# Reading a nanobody interface on a CHRD domain

The surface this nanobody covers is mostly a face of β-strands, where hydrophobic side chains lie beside polar and charged ones, bordered by a short helix and the end of the chain. It belongs to a CHRD domain-containing protein from Oceanobacillus. Every structure and binding effect described here is computed, and none has been measured.

Target sequence: MYNDHFFMTQLTGSKEVPPVHTNADGLALFHFDTRKNMIRFRLDVNDIGPITQANIHLGNRNIVGPIVAIIFEPEYSQTISGKKVIEGVIRERDLVGPLSGKSLSELIREMKVGKAFVNIQTSRYPKGEVRGKISQN

Starting nanobody: QVQLQESGGGLVQPGGSLRLSCAASGDTSRIVLMGWYRQSPGKQRELVATIMANGKTSHVYSVKGRFTISRENAKNAWYLQMNSLKPEDTGVYYCHAMLGFDYYSWGQGTQVTVSS

Folding the sequences together gives this model.
């Protein structure tokens, strides 16, 4: 099906562990391009504090587990906050933690079963300001 | 290809209501995300609300409790109900459809003006 390779999540503070009260929100989109063997992504964030890192974690609704991909880190003197669109790709060599050395299909499998989460860390919320469970569309 | 046409904009007093409509034509079964964006004078186009193909909705904080996105599959349409309108809601509202990661369709825009 067309959407078998398309994944997304809404990002809110209420999904953090523990929940965070924030006006920030966002949308994370992922597409597994099997021909090029890469995952394309887009983060569309609003009212976010100064971002320190955005990651994909394995976990569940109650546990922030290990990082498996770092999808954004601002450069040293950059401040990324407020309204922003962030785009990039994840290749097999970009996988870390328990997925280091594994195929992108392994990450896609974790997304399909609801074990993969996006977490955006900020200066005010170093453990995360907004979070969402990645699900197949 | 998907073509989008907005309607329902206009001039309204603060506290009033408007309902924006977006009619889609073409292969609407491939739409993965539908939404509304707005562009206020002198500002960048910003997200207002989205509804996913699976039915989940999201609204930016500034419109939560006042605006509601909805869809009507039988008519290939989605809507933005805008209540308790404020002068800062003034702008051009665009409906938006995402058919894939790189493919977006935009409406032409409809003006919403909130002033006394």
């Amino acid at each position: 099906m067309y959407n078998d390779h398309f994944f997304m999540t809404q990002l809110t503070g209420s999904k953090e562990v523990p929940p965070v009260h924030t006006n920030a929100d966002g949308l994370a989109l992922f597409h597994f391009d099997t021909r090029k063997n890469m995952i394309r992504f887009r983060l569309d964030v609003n009212d976010i504090g100064p971002i320190t890192q955005a990651n994909i974690h394995l976990g569940n609704r109650n546990i922030v587990g290990p990082i498996v991909a770092i999808i954004f880190e601002p450069e040293y003197s950059q401040t990324i906050s407020g309204k922003k669109v962030i785009e990039g790709v994840i290749r097999e060599r970009d996988l870390v933690g328990p997925l280091s050395g594994k195929s992108l299909s392994e990450l896609i499998r974790e997304m399909k079963v609801g074990k993969a989460f996006v977490n955006i860390q900020t200066s005010r919320y170093p453990k995360g300001e907004v979070r969402g469970k990645i699900s197949q569309n | 290809q998907v073509q989008l046409q907005e309607s329902g904009g206009g001039l309204v007093q603060p506290g009033g209501s408007l309902r924006l409509s977006c009619a889609a034509s073409g292969d609407t079964s491939r739409i993965v995300l539908m939404g509304w964006y707005r562009q206020s004078p002198g500002k960048q186009r910003e997200l207002v609300a989205t509804i996913m193909a699976n039915g989940k909705t999201s609204h930016v904080y500034s419109v939560k409790g006042r605006f509601t996105i909805s869809r009507e599959n039988a008519k290939n349409a989605w809507y933005l109900q805008m209540n308790s309108l404020k002068p800062e809601d003034t702008g051009v509202y665009y409906c938006h459809a995402m058919l894939g990661f790189d493919y977006y369709s935009w409406g032409q825009g409809t003006q919403v003006t909130v002033s006394s």

Numbering runs sequentially along each chain, without an antibody numbering scheme. Each variant is made from, and compared with, the working design, meaning the best so far.

## I31V

What happens when CDR1 loses a single carbon? I31V shortens the binder's Ile31, which has no steady contact with the target. Predicted binding is unchanged, and the starting design stays. Valine only grazes target Asn3, and the loss of contacts at binder Val32 and Met98 has no evident cost.

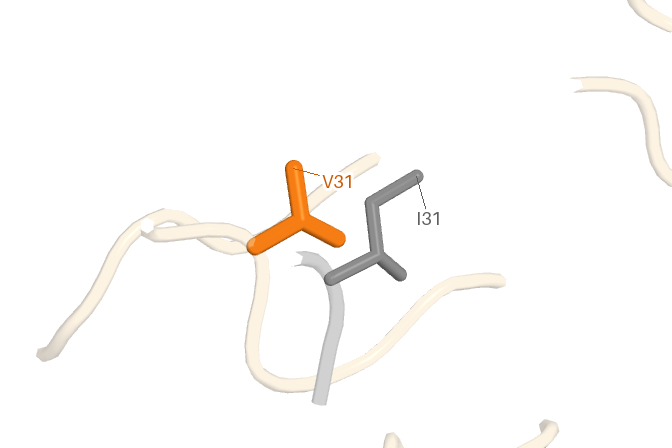
I31V, with no target residue near enough to draw; close-ups show old side chains in gray, new ones in orange and target residues in blue. Throughout, dashed lines are the polar contacts of just the one model drawn; the discussion ignores those that don't recur across predictions.

## K56R, S58L and F101S

How does the interface respond to changes in two loops? In CDR2, K56R replaces a lysine with no steady contact, and S58L a serine resting on target Gln10. In CDR3, F101S replaces a ring lying against target Phe6, Leu29, His31, Arg40 and Phe41.

The variant comes out behind in the prediction and is dropped. It has no reliable pose. Losing the ring is a plausible cause, but the three effects cannot be separated.

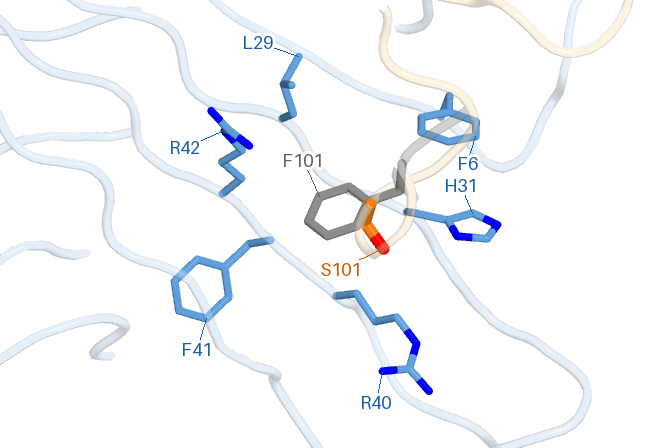
F101S beside target Phe6, Leu29, His31, Arg40, Phe41 and Arg42.

## S58T and G100S

What do two small additions do? S58T adds a methyl group to the CDR2 serine on target Gln10, while G100S gives a side chain to a CDR3 glycine that brushes target Tyr2 and Phe6.

Predicted binding is improved, and both enter the working design. Thr58 still rests on Gln10, Ser100 has no steady contact, and binder Val32 loses touch with Tyr2. These contacts do not explain the gain, though either substitution might stiffen its loop.

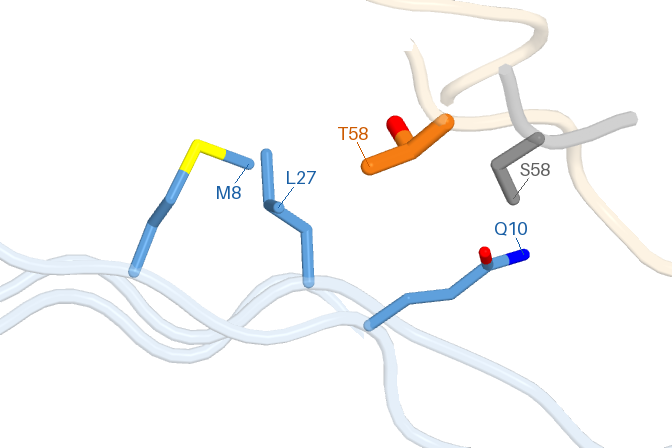
S58T with target Met8, Gln10 and Leu27.

## T50K, H59T and F101G

What follows from T50K, H59T and F101G together? In CDR2, Thr50 barely reaches target Leu27, and the backbone of His59 hydrogen-bonds to target Gln10. Binder Phe101 covers the patch around target Leu29, now including Phe30 and Arg42.

This variant falls far behind in the prediction, lacks a dependable pose and is discarded. Glycine would leave the patch bare, although a long, charged lysine near Leu27 could also hurt.

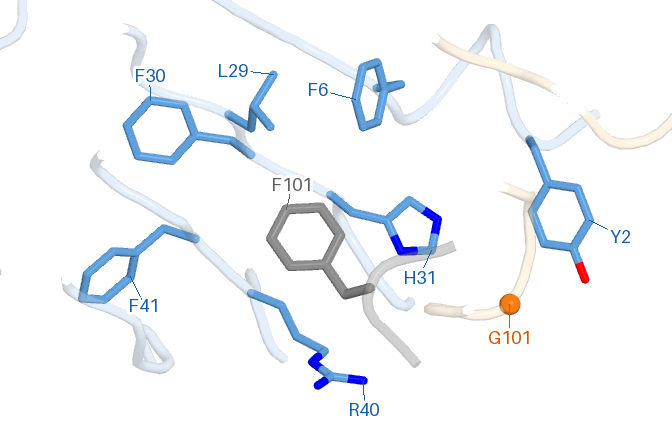
F101G, laid onto the earlier design's pose, with target Tyr2, Phe6, Leu29, Phe30, His31, Arg40 and Phe41.

## F101L and Y104F

What if both replacements in CDR3 are hydrophobic? F101L puts leucine in place of the ring on the Leu29 patch, and Y104F removes the hydroxyl from a tyrosine that hydrogen-bonds to target Arg42.

Predicted binding is greatly reduced, so neither is kept. No convincing pose emerges. The pair gives up both a flat packing surface and a polar group, and either could matter.

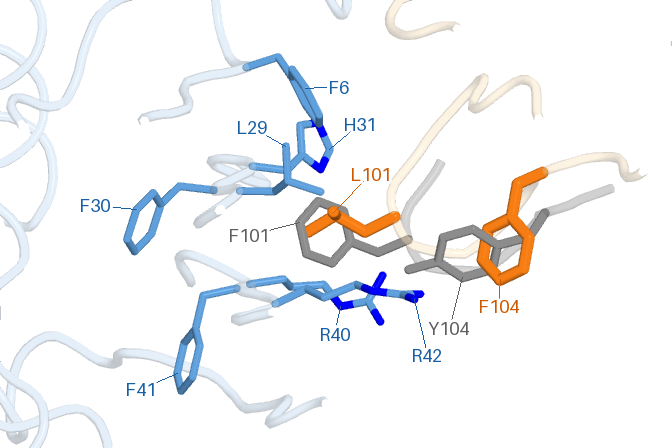
F101L and Y104F near target Phe6, Leu29, His31, Arg40 and Arg42.

## F101L

And what does F101L do alone? It replaces the same ring on the target's Leu29 patch, with binder Tyr104 left in place.

The variant comes out behind in the prediction and is set aside, again without a trustworthy pose. Hydrophobicity alone seems insufficient: a branched leucine probably cannot cover what the broad ring does. The steeper fall with Y104F suggests that the hydroxyl contributes too.

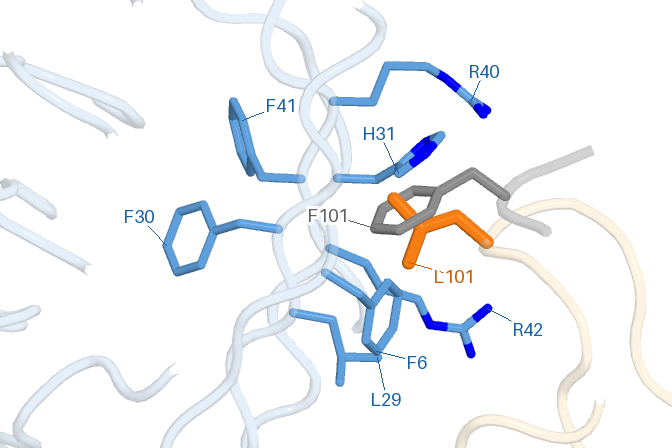
F101L among target Phe6, Leu29, Phe30, His31, Arg40, Phe41 and Arg42.

## R30K

Does the choice of positive side chain matter in CDR1? R30K replaces an arginine that makes no steady target contact. Predicted binding holds level, and the working design keeps Arg30. Lysine finds no steady partner either, so the interface probably cannot tell them apart.

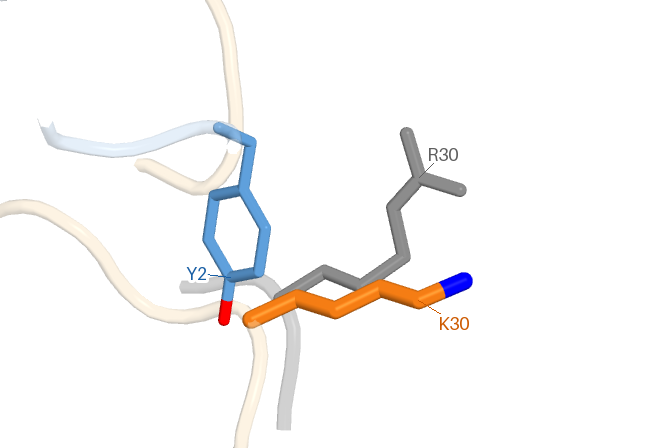
R30K near target Tyr2.

## V32L

What does a longer side chain do at binder position 32? V32L extends the CDR1 valine that sits against target Phe6.

The variant comes out ahead in the prediction and becomes the working design. Leucine reaches target Tyr2 and Asn3 as well as Phe6. In CDR3, Ser100 now packs against Tyr2, and the Phe101 backbone hydrogen-bonds to it. The extra bulk likely fills space between the target's helix and sheet.

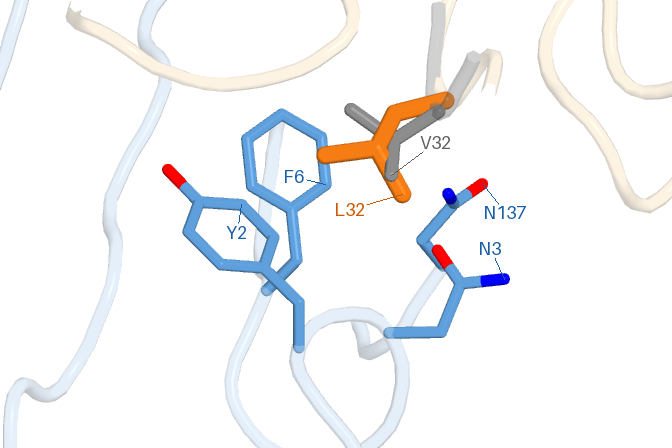
V32L with target Tyr2, Asn3, Phe6 and Asn137.

## L32H and F101S

How do polar side chains fare at these two positions? L32H replaces the leucine against target Tyr2, Asn3 and Phe6, and F101S replaces the ring on the neighboring patch.

Predicted binding is sharply reduced, no pose is credible, and both are rejected. Removing hydrophobic cover from adjoining sites is the likely reason, though the histidine's share is unknown.

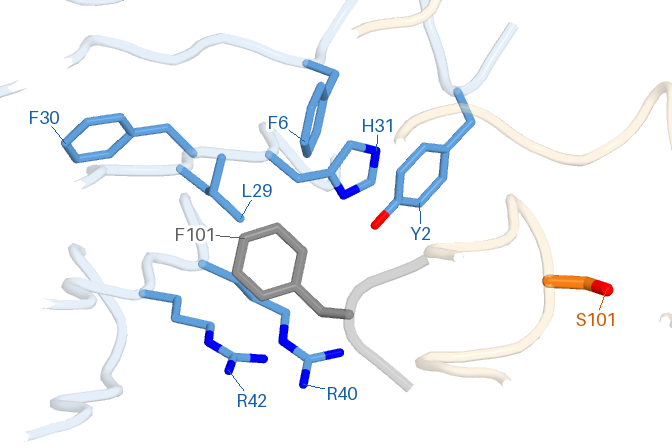
F101S, laid onto the earlier design's pose, with target Tyr2, Phe6, Leu29, His31, Arg40 and Arg42.

## M52S and A53G

What comes of smaller side chains in CDR2? M52S shortens a methionine lying on target Met8 and Asn137, and A53G trims an alanine that skims target Asn3 and Asn137.

The pair comes out behind in the prediction and is not kept. Ser52 hydrogen-bonds to Asn137 but leaves Met8, while Gly53 barely meets target Met1 and Asn137. The CDR3 contacts with Tyr2 also disappear. Lost packing or a floppier loop may outweigh the new bond.

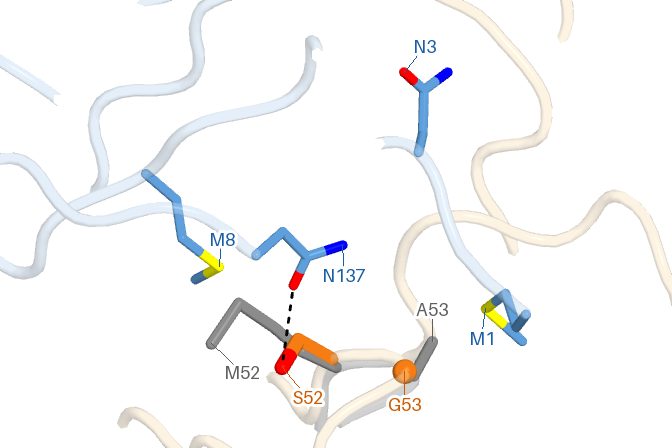
M52S and A53G with target Met1, Asn3, Met8 and Asn137.

## Y104E

Which suits target Arg42, a ring or a negative charge? Y104E replaces the CDR3 tyrosine that both packs against it and hydrogen-bonds to it.

Predicted binding is improved, and Glu104 joins the working design. It forms a salt bridge with Arg42, and that charge pairing probably more than repays the lost ring. Elsewhere, binder Leu33 gains packing on target Leu29, while Phe101 loses it on target Phe6.

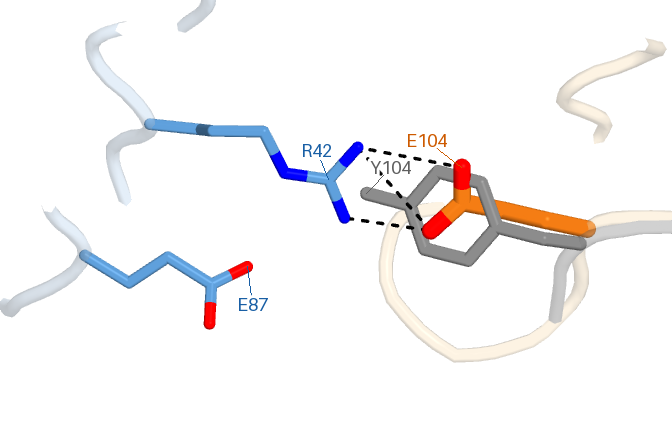
Y104E with target Arg42 and Glu87.

## L32I, M52P and L99W

What happens when all three CDRs change? L32I reshapes the side chain against target Tyr2, Asn3 and Phe6. M52P replaces the methionine on target Met8 and Asn137, and L99W enlarges a leucine that just brushes Tyr2.

In the prediction this variant comes out ahead, and all three are carried forward. Ile32 keeps leucine's contacts, Pro52 retains Met8, and Trp99 still only brushes Tyr2. Binder Asn54 gains hydrogen bonds to target Gln136 and Asn137, and Gln44 takes over from Glu46 in packing on target Lys83. Proline may brace CDR2, but no single substitution can claim the gain.

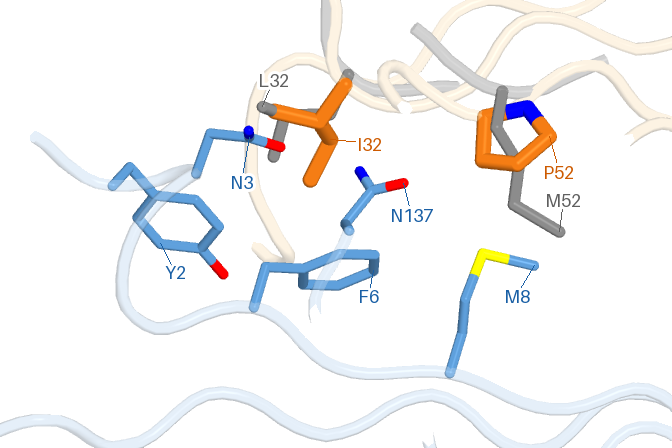
L32I and M52P with target Tyr2, Asn3, Phe6, Met8 and Asn137.

## P52E

How does a flexible, charged residue compare there? P52E replaces the CDR2 proline resting on target Met8.

Predicted binding is reduced, so proline stays. Glutamate still packs on Met8 and hydrogen-bonds to target Asn137, but binder Ala53 and Asn54 lose their hydrogen bonds to the target's tail. Proline may hold the loop in a better shape, and a charge may be unwelcome beside methionine.

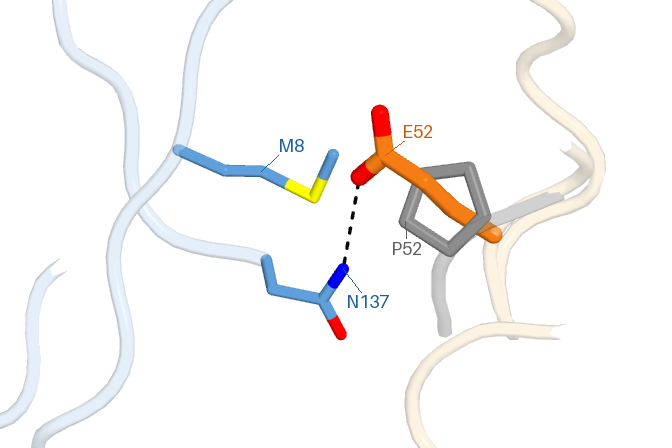
P52E with target Met8 and Asn137.

## N54S and E104H

What do two polar exchanges bring? In CDR2, N54S shortens the asparagine that hydrogen-bonds to the backbone of target Gln136 and, through its own backbone, to Asn137. In CDR3, E104H replaces the glutamate paired with target Arg42.

The variant lands far behind in the prediction and is dropped. Ser54 hardly touches Asn137, and His104 hardly touches Arg42. Either loss could be responsible.

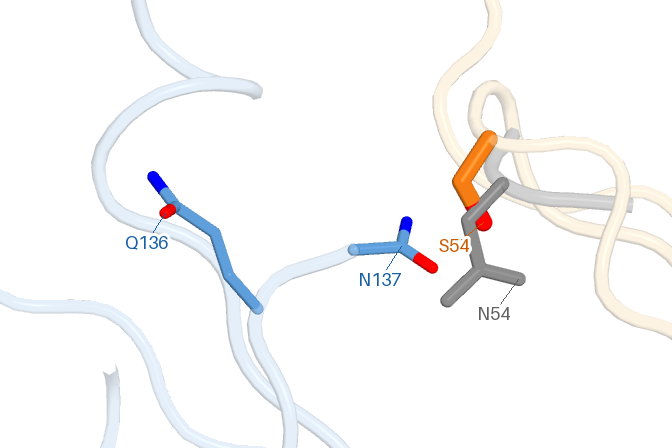
N54S with target Gln136 and Asn137.

## N54S

What does N54S do by itself? It removes the same asparagine from target Gln136 and Asn137, leaving binder Glu104 in place.

Predicted binding is essentially unchanged, and the working design keeps Asn54. Serine again only grazes Asn137, so those hydrogen bonds appear dispensable. That points to E104H, and its lost salt bridge, as the main cause of the previous fall.

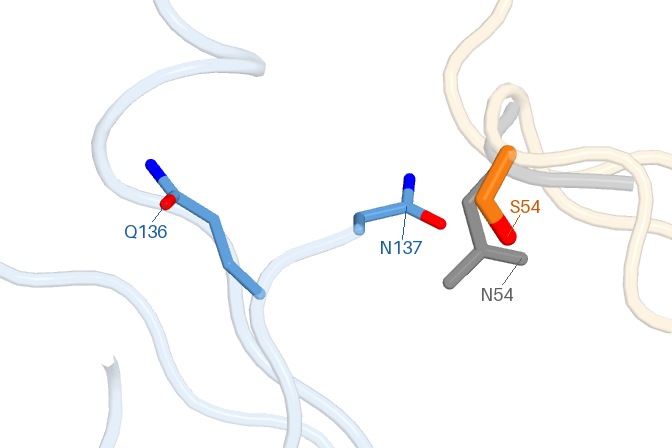
N54S, made alone, with target Gln136 and Asn137.

## P52I and F101Y

What about an isoleucine and an added hydroxyl? P52I replaces the CDR2 proline on target Met8, while F101Y extends the CDR3 ring on the target's Leu29 patch.

Predicted binding is greatly reduced, with no reliable pose, and neither is kept. The hydroxyl may crowd the patch, or isoleucine may reshape CDR2; the pair cannot tell us which.

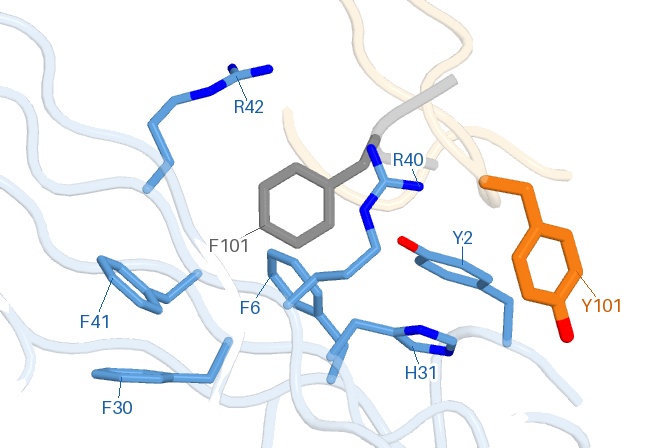
F101Y, laid onto the earlier design's pose, with target Tyr2, Phe6, Phe30, His31, Arg40, Phe41 and Arg42.

## What this target wants from a binder

The best design differs from the start by V32I, M52P, S58T, L99W, G100S and Y104E. It comes out far ahead of the start in the prediction, with a confidently modelled interface.

Final nanobody: QVQLQESGGGLVQPGGSLRLSCAASGDTSRIILMGWYRQSPGKQRELVATIPANGKTTHVYSVKGRFTISRENAKNAWYLQMNSLKPEDTGVYYCHAMWSFDYESWGQGTQVTVSS

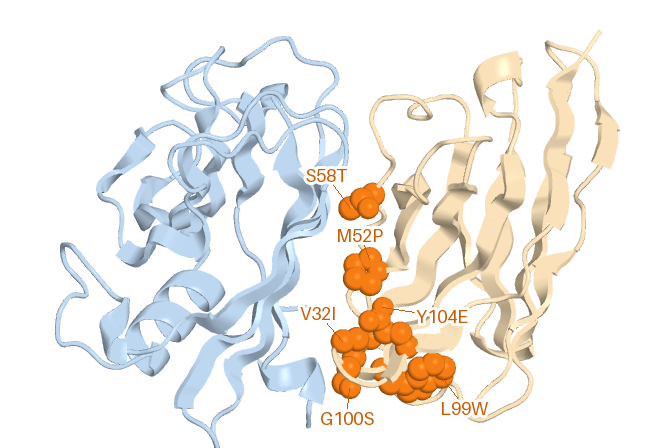
The whole final complex, target in pale blue and binder in pale orange, with side chains that differ from the start as orange spheres.

Above all, the predictions favor phenylalanine at binder position 101, spread over the target patch around Phe6, Leu29 and His31. Every variant replacing it falls behind, although only leucine is tested alone. Beside it they favor negative charge, with Glu104 meeting target Arg42, while Asp102, never varied, pairs with target Arg40.

At binder position 32 they favor leucine or isoleucine against target Tyr2, Asn3 and Phe6. Pro52 on target Met8 and Thr58 on target Gln10 belong to the favored design, though each arrives with other substitutions. Binder positions 30, 31 and 54 tolerate the conservative changes tried.

The predictions argue against shrinking the ring at 101, giving up the charge at 104, or trading the hydrophobic residue at 52 for a polar one, even when that adds a hydrogen bond.